# A minibinder against a phorbol-ester/DAG-type domain-containing protein

The starting design is an 88-residue minibinder that sits against a phorbol-ester/DAG-type domain-containing protein from a marine sediment metagenome.

Target, possibly one domain of the protein: MSICKRCNSDMKTVKSCSHNLYIVFEGDLRMYPTIPYINPATFDAENPNCHDCGVQIGAKHHLSCDMERCPRCGNQLISCGCVLDK

Starting design: GSRRRVERIEDLPYLTIERERDEERGRIIFTVNVRSREVLERNIRRIARRIGVSVETLRRYIEENREIFRRNEGEGITITMLRRLRNQ

Modelled complex:
Amino acid sequence: MSICKRCNSDMKTVKSCSHNLYIVFEGDLRMYPTIPYINPATFDAENPNCHDCGVQIGAKHHLSCDMERCPRCGNQLISCGCVLDK
Amino acid sequence: GSRRRVERIEDLPYLTIERERDEERGRIIFTVNVRSREVLERNIRRIARRIGVSVETLRRYIEENREIFRRNEGEGITITMLRRLRNQ
């Protein structure tokens, strides 16, 4: 865990990315609001925050978090095959 | 070079633009932060040139998303734009 390149904050101490508000995809005119950390499947009261980027429940993920969902396709954002990778 | 080097390509009090090449994912990531919608409109040519889109394209983004810009008027607007990494 390190400095979030989007908001330039230390991910160990800043539990929300203030700059992760909207995302646009090349070739798509729509601005998509980003999906916050919502992980109800297994709640761990001792470790409730995102285990990759450290944000609290309901907060916006830091850049490149592997838990973040793509608002366009619903798959993992960092690896989805939206028009950006094809 | 480095796979994930963040470079600040505009650094003004009312407008910052950061560029990151994500070679692992084949993407270039731009983070555009403007102080207000008025700043975005005033600097639209500069922003378009820096992120590699036409002014018309950027205006269409603004028009298609008027509600978002209206809702955030008077606050800073931060947009992450994902673009395909071009062949060398």
């Amino acid at each position: 865990m390190s400095i979030c390149k989007r908001c330039n904050s230390d991910m160990k101490t800043v539990k929300s990315c203030s700059h992760n508000l909207y995302i646009v995809f090349e070739g798509d005119l729509r601005m998509y609001p980003t999906i916050p950390y919502i992980n109800p499947a297994t709640f761990d009261a001792e470790n409730p925050n995102c285990h990759d980027c450290g944000v609290q429940i309901g907060a916006k993920h830091h850049l490149s978090c592997d838990m973040e969902r793509c608002p366009r396709c619903g798959n993992q954002l960092i690896s989805c095959g939206c028009v950006l990778d094809k | 070079g480095s796979r994930r080097r963040v470079e600040r390509i505009e650094d003004l009090p009312y407008l910052t633009i950061e560029r990151e090449r994500d070679e692992e994912r084949g993407r270039i990531i731009f983070t555009v932060n403007v102080r207000s919608r008025e700043v975005l409109e005033r600097n639209i040519r500069r922003i378009a040139r820096r992120i590699g889109v036409s002014v018309e394209t950027l205006r269409r983004y603004i028009e298609e998303n008027r509600e978002i810009f209206r809702r955030n008027e008077g606050e800073g607007i931060t947009i992450t734009m994902l673009r395909r990494l071009r062949n060398q």

The binder's strand 4 pairs with the backbone of target Y22, V24 and E26, while its helix 2 rests on target Y22, L29 and M31. All structures and outcomes here are model predictions, untested by experiment. Each variant is made from and compared with the baseline, the best design so far. Residues belong to the binder unless marked as the target's.

1. The E64N and L82V variant is predicted to bind more strongly than the starting design. On helix 2, N64 stays against target L29 and adds a hydrogen bond to its backbone. On strand 4, V82 keeps the pairing and trades target I23 for F25 and V83. Valine suits strands, but either change could be responsible. Both enter the baseline.

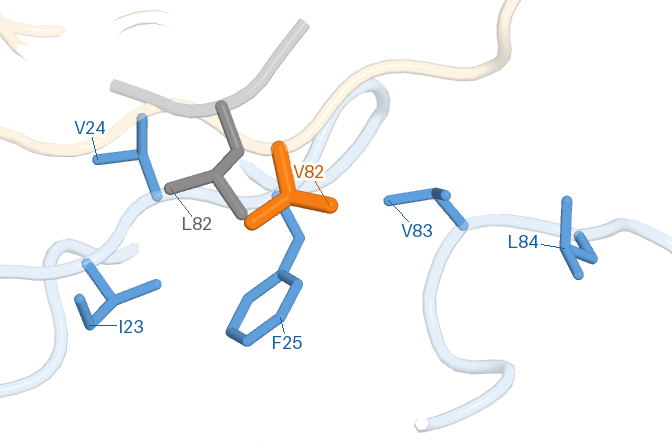
L82V near target I23, F25 and V83, with the old side chain gray, the new one orange and target residues blue. The close-ups each come from a single predicted structure, whose polar contacts are dashed; the text counts only contacts that most of the models share.

2. The I79Y and R84H changes severely compromise predicted affinity. In the baseline's strand 4, I79 nestles against target V24 and M31, and R84 holds target E26 and L84. The variant cannot be placed reliably, so its contacts are unknown, though tyrosine may be too large or polar at 79. Neither change is kept.

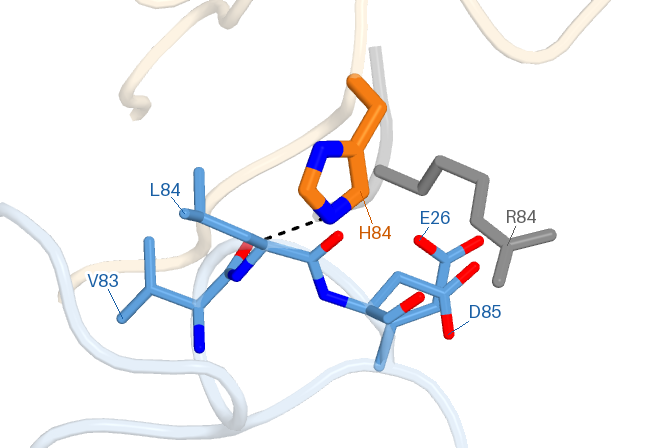
R84H beside target E26, L84 and D85.

3. If you make R3W and R27H, modelled binding goes down sharply. In the N-terminal loop, W3 only grazes target D52, where R3 forms a salt bridge. On strand 3, H27 loses arginine's hydrogen bonds to the backbone of target L77, I78 and C80, probably for lack of reach. V82's strand pairing also goes. The baseline stands.

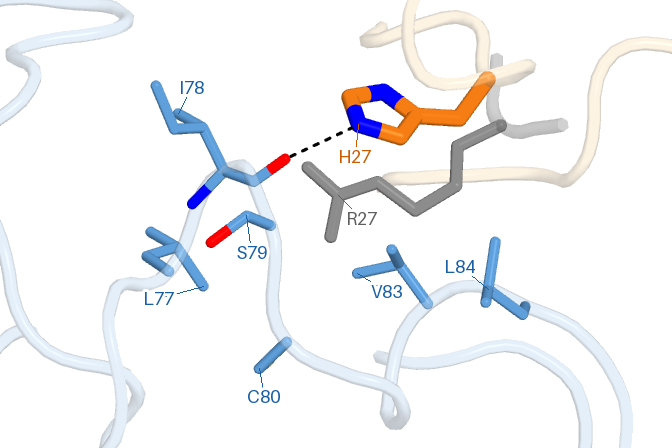
R27H beside target L77, I78, C80 and V83.

4. The E18D and R27Y changes badly hurt predicted binding. The shorter D18, on strand 2, loses touch with target K5. Y27 still lies against target I78 and V83 but makes none of arginine's hydrogen bonds, which suggests that packing alone is insufficient here. Both are dropped.

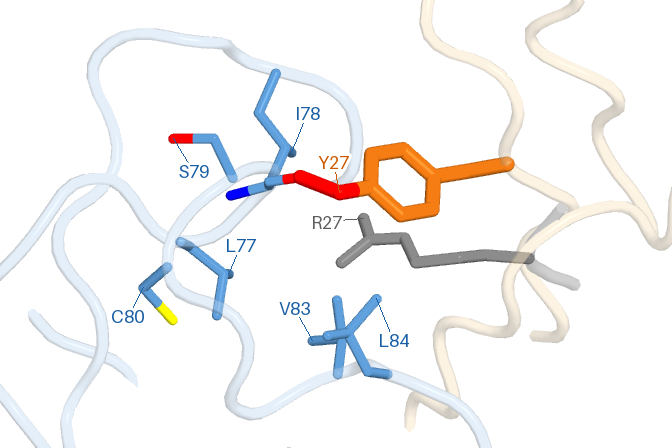
R27Y beside target L77, I78, C80 and V83.

5. Where R4E and Y61F are made, computed affinity climbs. Loop position 4 has no lasting target contact either way. On helix 2, F61 gives up hydrogen bonds to the backbone of target F25 and D28, keeps target V24 and L29, and adds target M31. A plain ring may suit this nonpolar patch, although the charge reversal could also contribute. Both are carried forward.

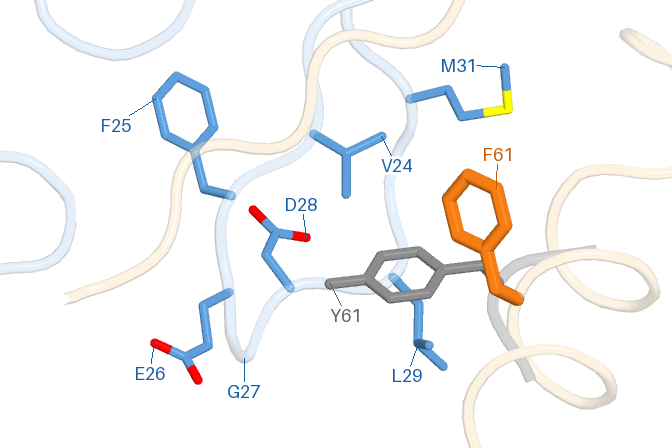
Y61F among target V24, D28, L29 and M31.

6. The R27W and R84W variant is expected to bind far less strongly than the baseline. It finds no dependable placement. Tryptophan presumably cannot reproduce R27's hydrogen bonding to the target loop around I78, but replacing R84, next to target E26 and L84, may matter too. Both arginines stay.

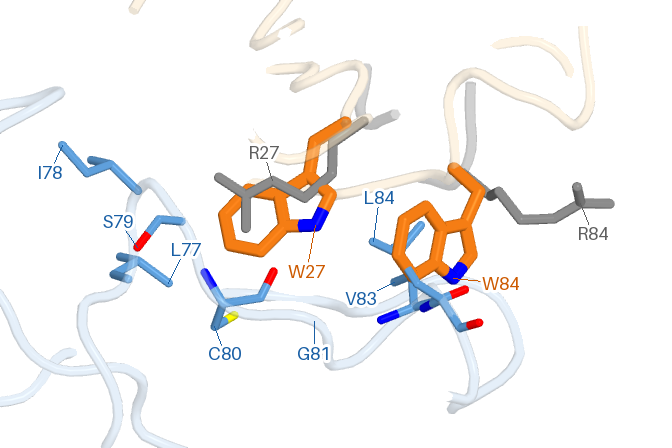
The R27W and R84W variant laid onto the earlier design's pose, near target I78, C80, V83 and L84.

7. The N33E and V82Y changes compromise modelled affinity. On strand 3, E33 loses asparagine's hydrogen bond to the backbone of target R6, perhaps because a carboxylate cannot donate one. Y82 stays paired but shifts from target F25 to I23. Elsewhere, R3 lets go of target M11, D52 and L63. The baseline is unchanged.

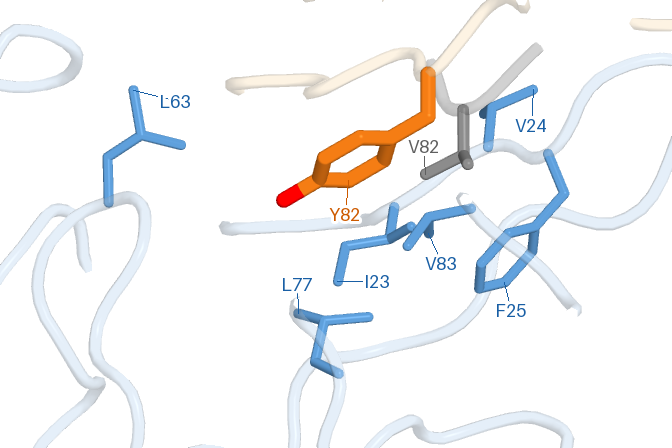
V82Y near target I23, F25 and V83.

8. If you make R25H, T78A and R83M, predicted binding goes up. Loop residue H25 still touches target S79. On strand 4, A78 leaves target L21 but stays paired with target N20 and Y22, and M83 meets target E26 without the former salt bridge. I77 now reaches target N20 and T80 hydrogen-bonds to target R6, so the strand may sit better. All three join the baseline.

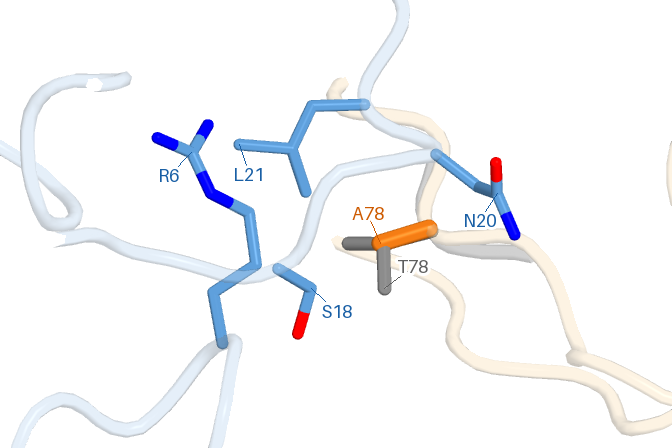
T78A beside target R6, N20 and L21.

9. The N64F, N72Y and I79F changes hurt computed binding. On helix 2, F64 and Y72 lose hydrogen bonds to target L29 and Y22 respectively, while still touching them. F79 adds target Y22 to isoleucine's contacts. Positions 72, 75 and 77 all lose target N20, so the rings may disturb this polar edge. None is kept.

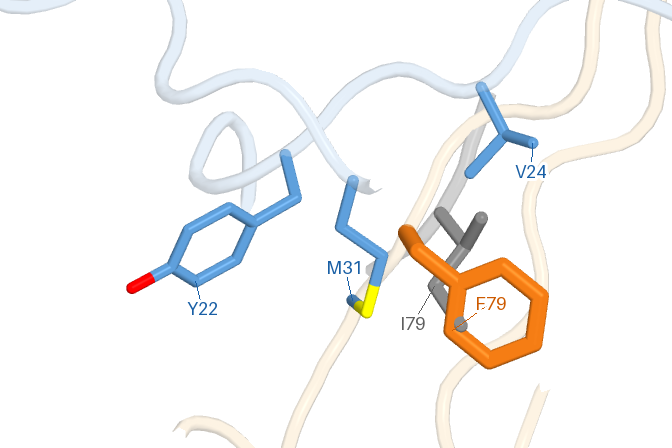
I79F among target Y22, V24 and M31.

10. Where R3N, N65I and V82Y are made, predicted affinity falls steeply. N3 gives up arginine's contacts and merely brushes target K5. On helix 2, I65 still touches target M31, but its hydrocarbon side chain cannot replace asparagine's hydrogen bonds to the backbone of target L29 and M31. Y82 stays paired, trading target V83 for I23 and L77. The baseline stands.

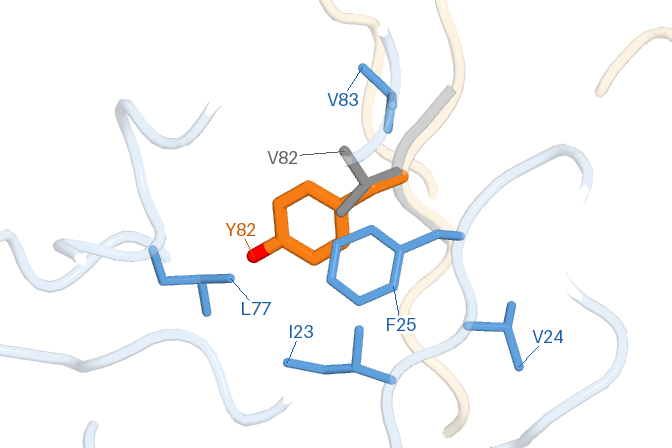
V82Y near target I23, F25 and L77.

11. In the model, the R3Q and E41R variant binds more strongly than the baseline. Q3 gives up the salt bridge to target D52, but lies against target C4 and hydrogen-bonds to target K5 and L63. G1 now hydrogen-bonds to target D52 and S64. A better-seated N-terminus is a plausible cause, since position 41, on helix 1, stays off the interface, but the changes are not tested separately. Both are kept.

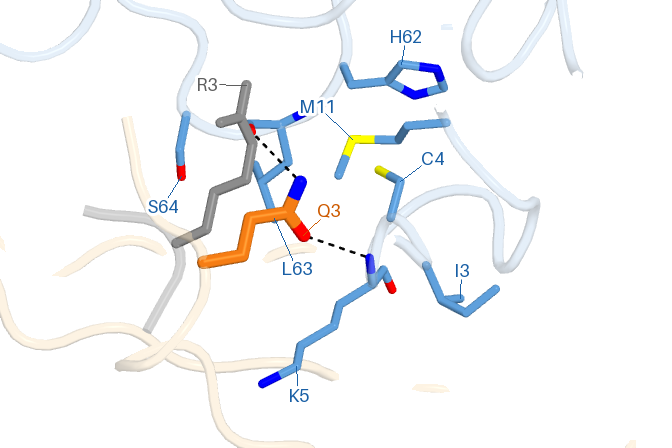
R3Q among target C4, K5, L63 and S64.

12. The E20Q and N64F changes leave predicted affinity about the same. Q20, on strand 2, turns a glancing contact with target S64 into a hydrogen bond. F64 loses its hydrogen bond to target L29 but reaches target R30. These effects may offset each other, and neither change is adopted.

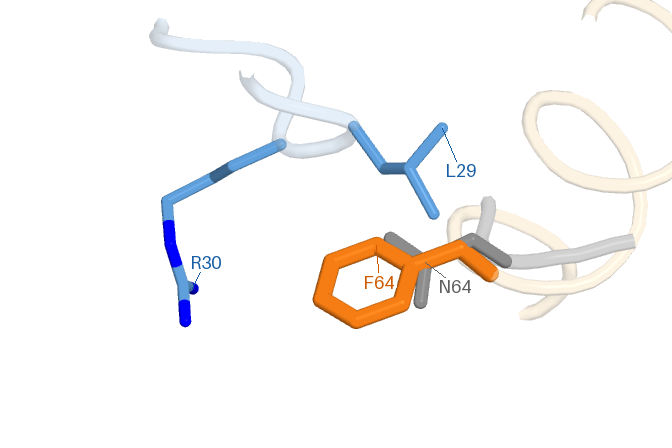
N64F beside target L29 and R30.

13. If you make A78D and T80A, modelled binding goes far down. Strand pairing survives, but both positions lose target R6, and A80 also loses target I23. Q3 and R8 shed hydrogen bonds to target K5. Backbone pairing alone therefore seems insufficient without the side-chain contacts around it. Both are dropped.

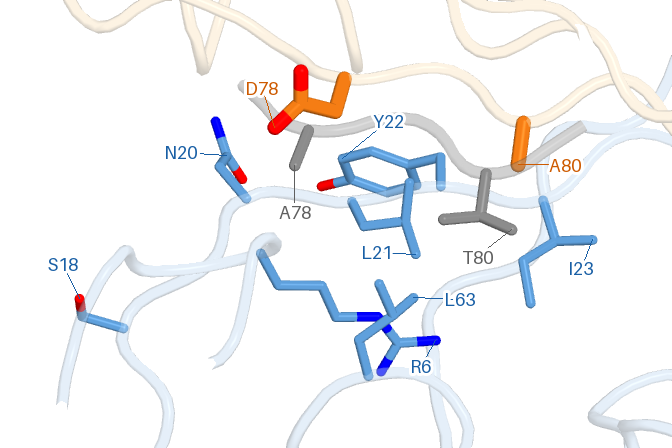
A78D and T80A near target R6, L21, Y22 and I23.

14. The I68M and R84K changes hurt predicted binding. On helix 2, M68 covers target Y22 and M31 as isoleucine does. K84 keeps the positive charge but loses the salt bridge to target D85, possibly because lysine is shorter. N33 and N72 also lose hydrogen bonds to the target. The baseline is unchanged.

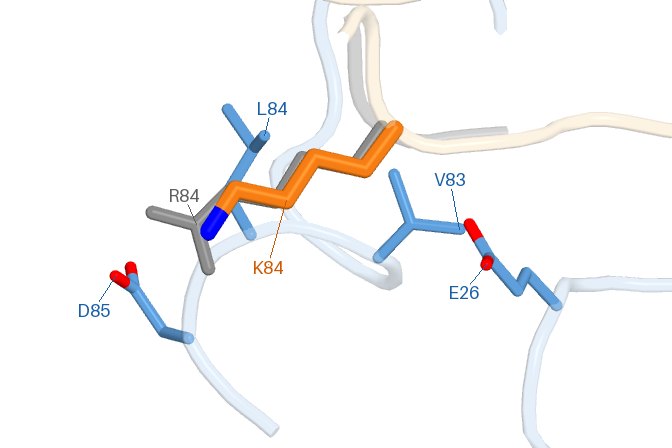
R84K beside target E26, L84 and D85.

15. Where Q3Y and G26L are made, computed affinity drops heavily. Y3 spreads over target M11 and L63 to C65 and hydrogen-bonds to target D52, but leaves target K5, and G1 unpairs from target S64. L26, on strand 3, has no stable target contact and may strain a backbone suited to glycine. Neither is kept.

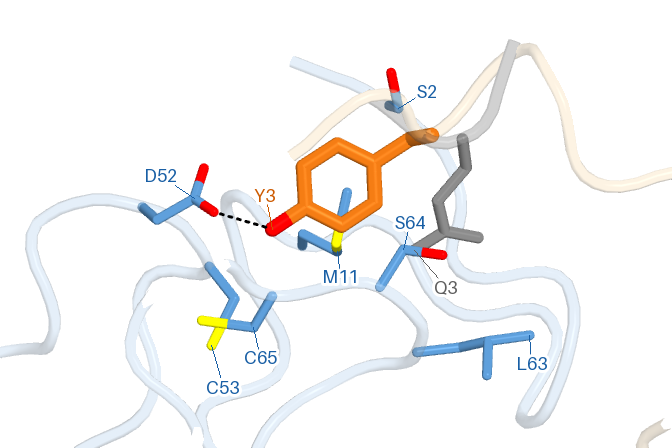
Q3Y among target M11, D52, L63, S64 and C65.

16. The F61M and M83I variant is predicted to bind much less strongly than the baseline. M61 keeps target V24 and M31 but loses target L29, to which N64 no longer hydrogen-bonds. I83 touches target E26 as methionine does. The ring at 61 may brace helix 2, though the change at 83 could share the blame. Both are dropped.

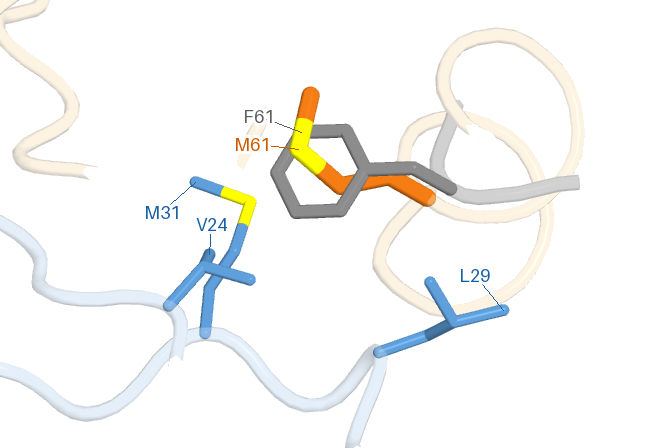
F61M among target V24, L29 and M31.

17. The G26Y and T31E changes greatly compromise expected affinity. In the baseline's strand 3, G26 skims target L84 and T31 leans on target R6. The variant has no trustworthy placement, so new contacts cannot explain the result. As with leucine, there may be little room for a side chain at 26. Neither is adopted.

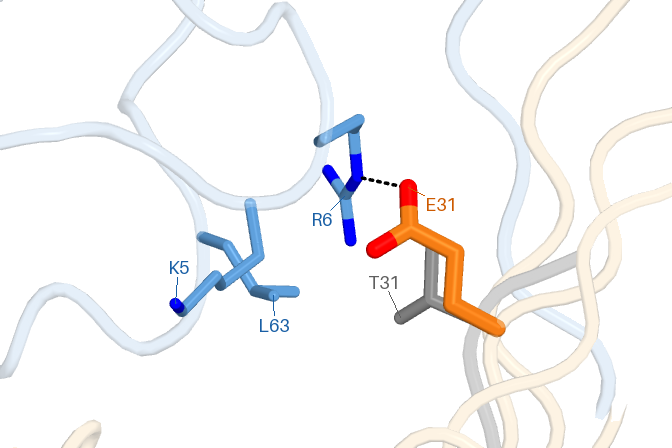
T31E near target K5, R6 and L63.

The best design is variant 11, which carries R3Q, R4E, R25H, E41R, Y61F, E64N, T78A, L82V and R83M. It is predicted to bind far better than the starting design, with a confidently modelled interface.

Final design: GSQERVERIEDLPYLTIERERDEEHGRIIFTVNVRSREVLRRNIRRIARRIGVSVETLRRFIENNREIFRRNEGEGIAITMVMRLRNQ

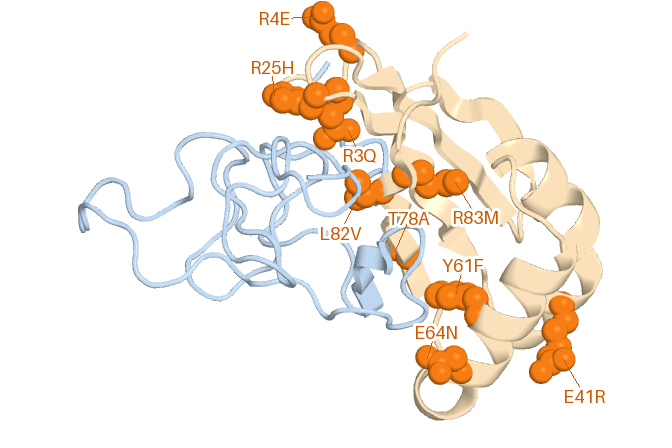
The final complex, with the target pale blue, the binder pale orange and side chains that differ from the start as orange spheres.

The predictions favor a binder whose strand 4 pairs along target N20 to E26, with compact A78 and V82, T80 hydrogen-bonding to target R6, and R84 reaching target D85. Beside it, nonpolar F61, I68, F69 and I79 cover the patch formed by target Y22, V24, L29 and M31. Around this core, they favor polar side chains that hydrogen-bond to the target's backbone: Q3 at target K5 and L63, R27 at the target loop around I78, N33 at target R6, and N65 at target L29 and M31. Salt bridges from positions 3 and 83 appear dispensable.

The predictions disfavor aromatic rings at 3, 27, 79, 82 and 84, bulky replacements for G26, and loss of the ring at 61 or the hydroxyl at 80. Because every variant combines changes, each of these preferences is an inference, firmest where several substitutions agree, as at R27 and R84.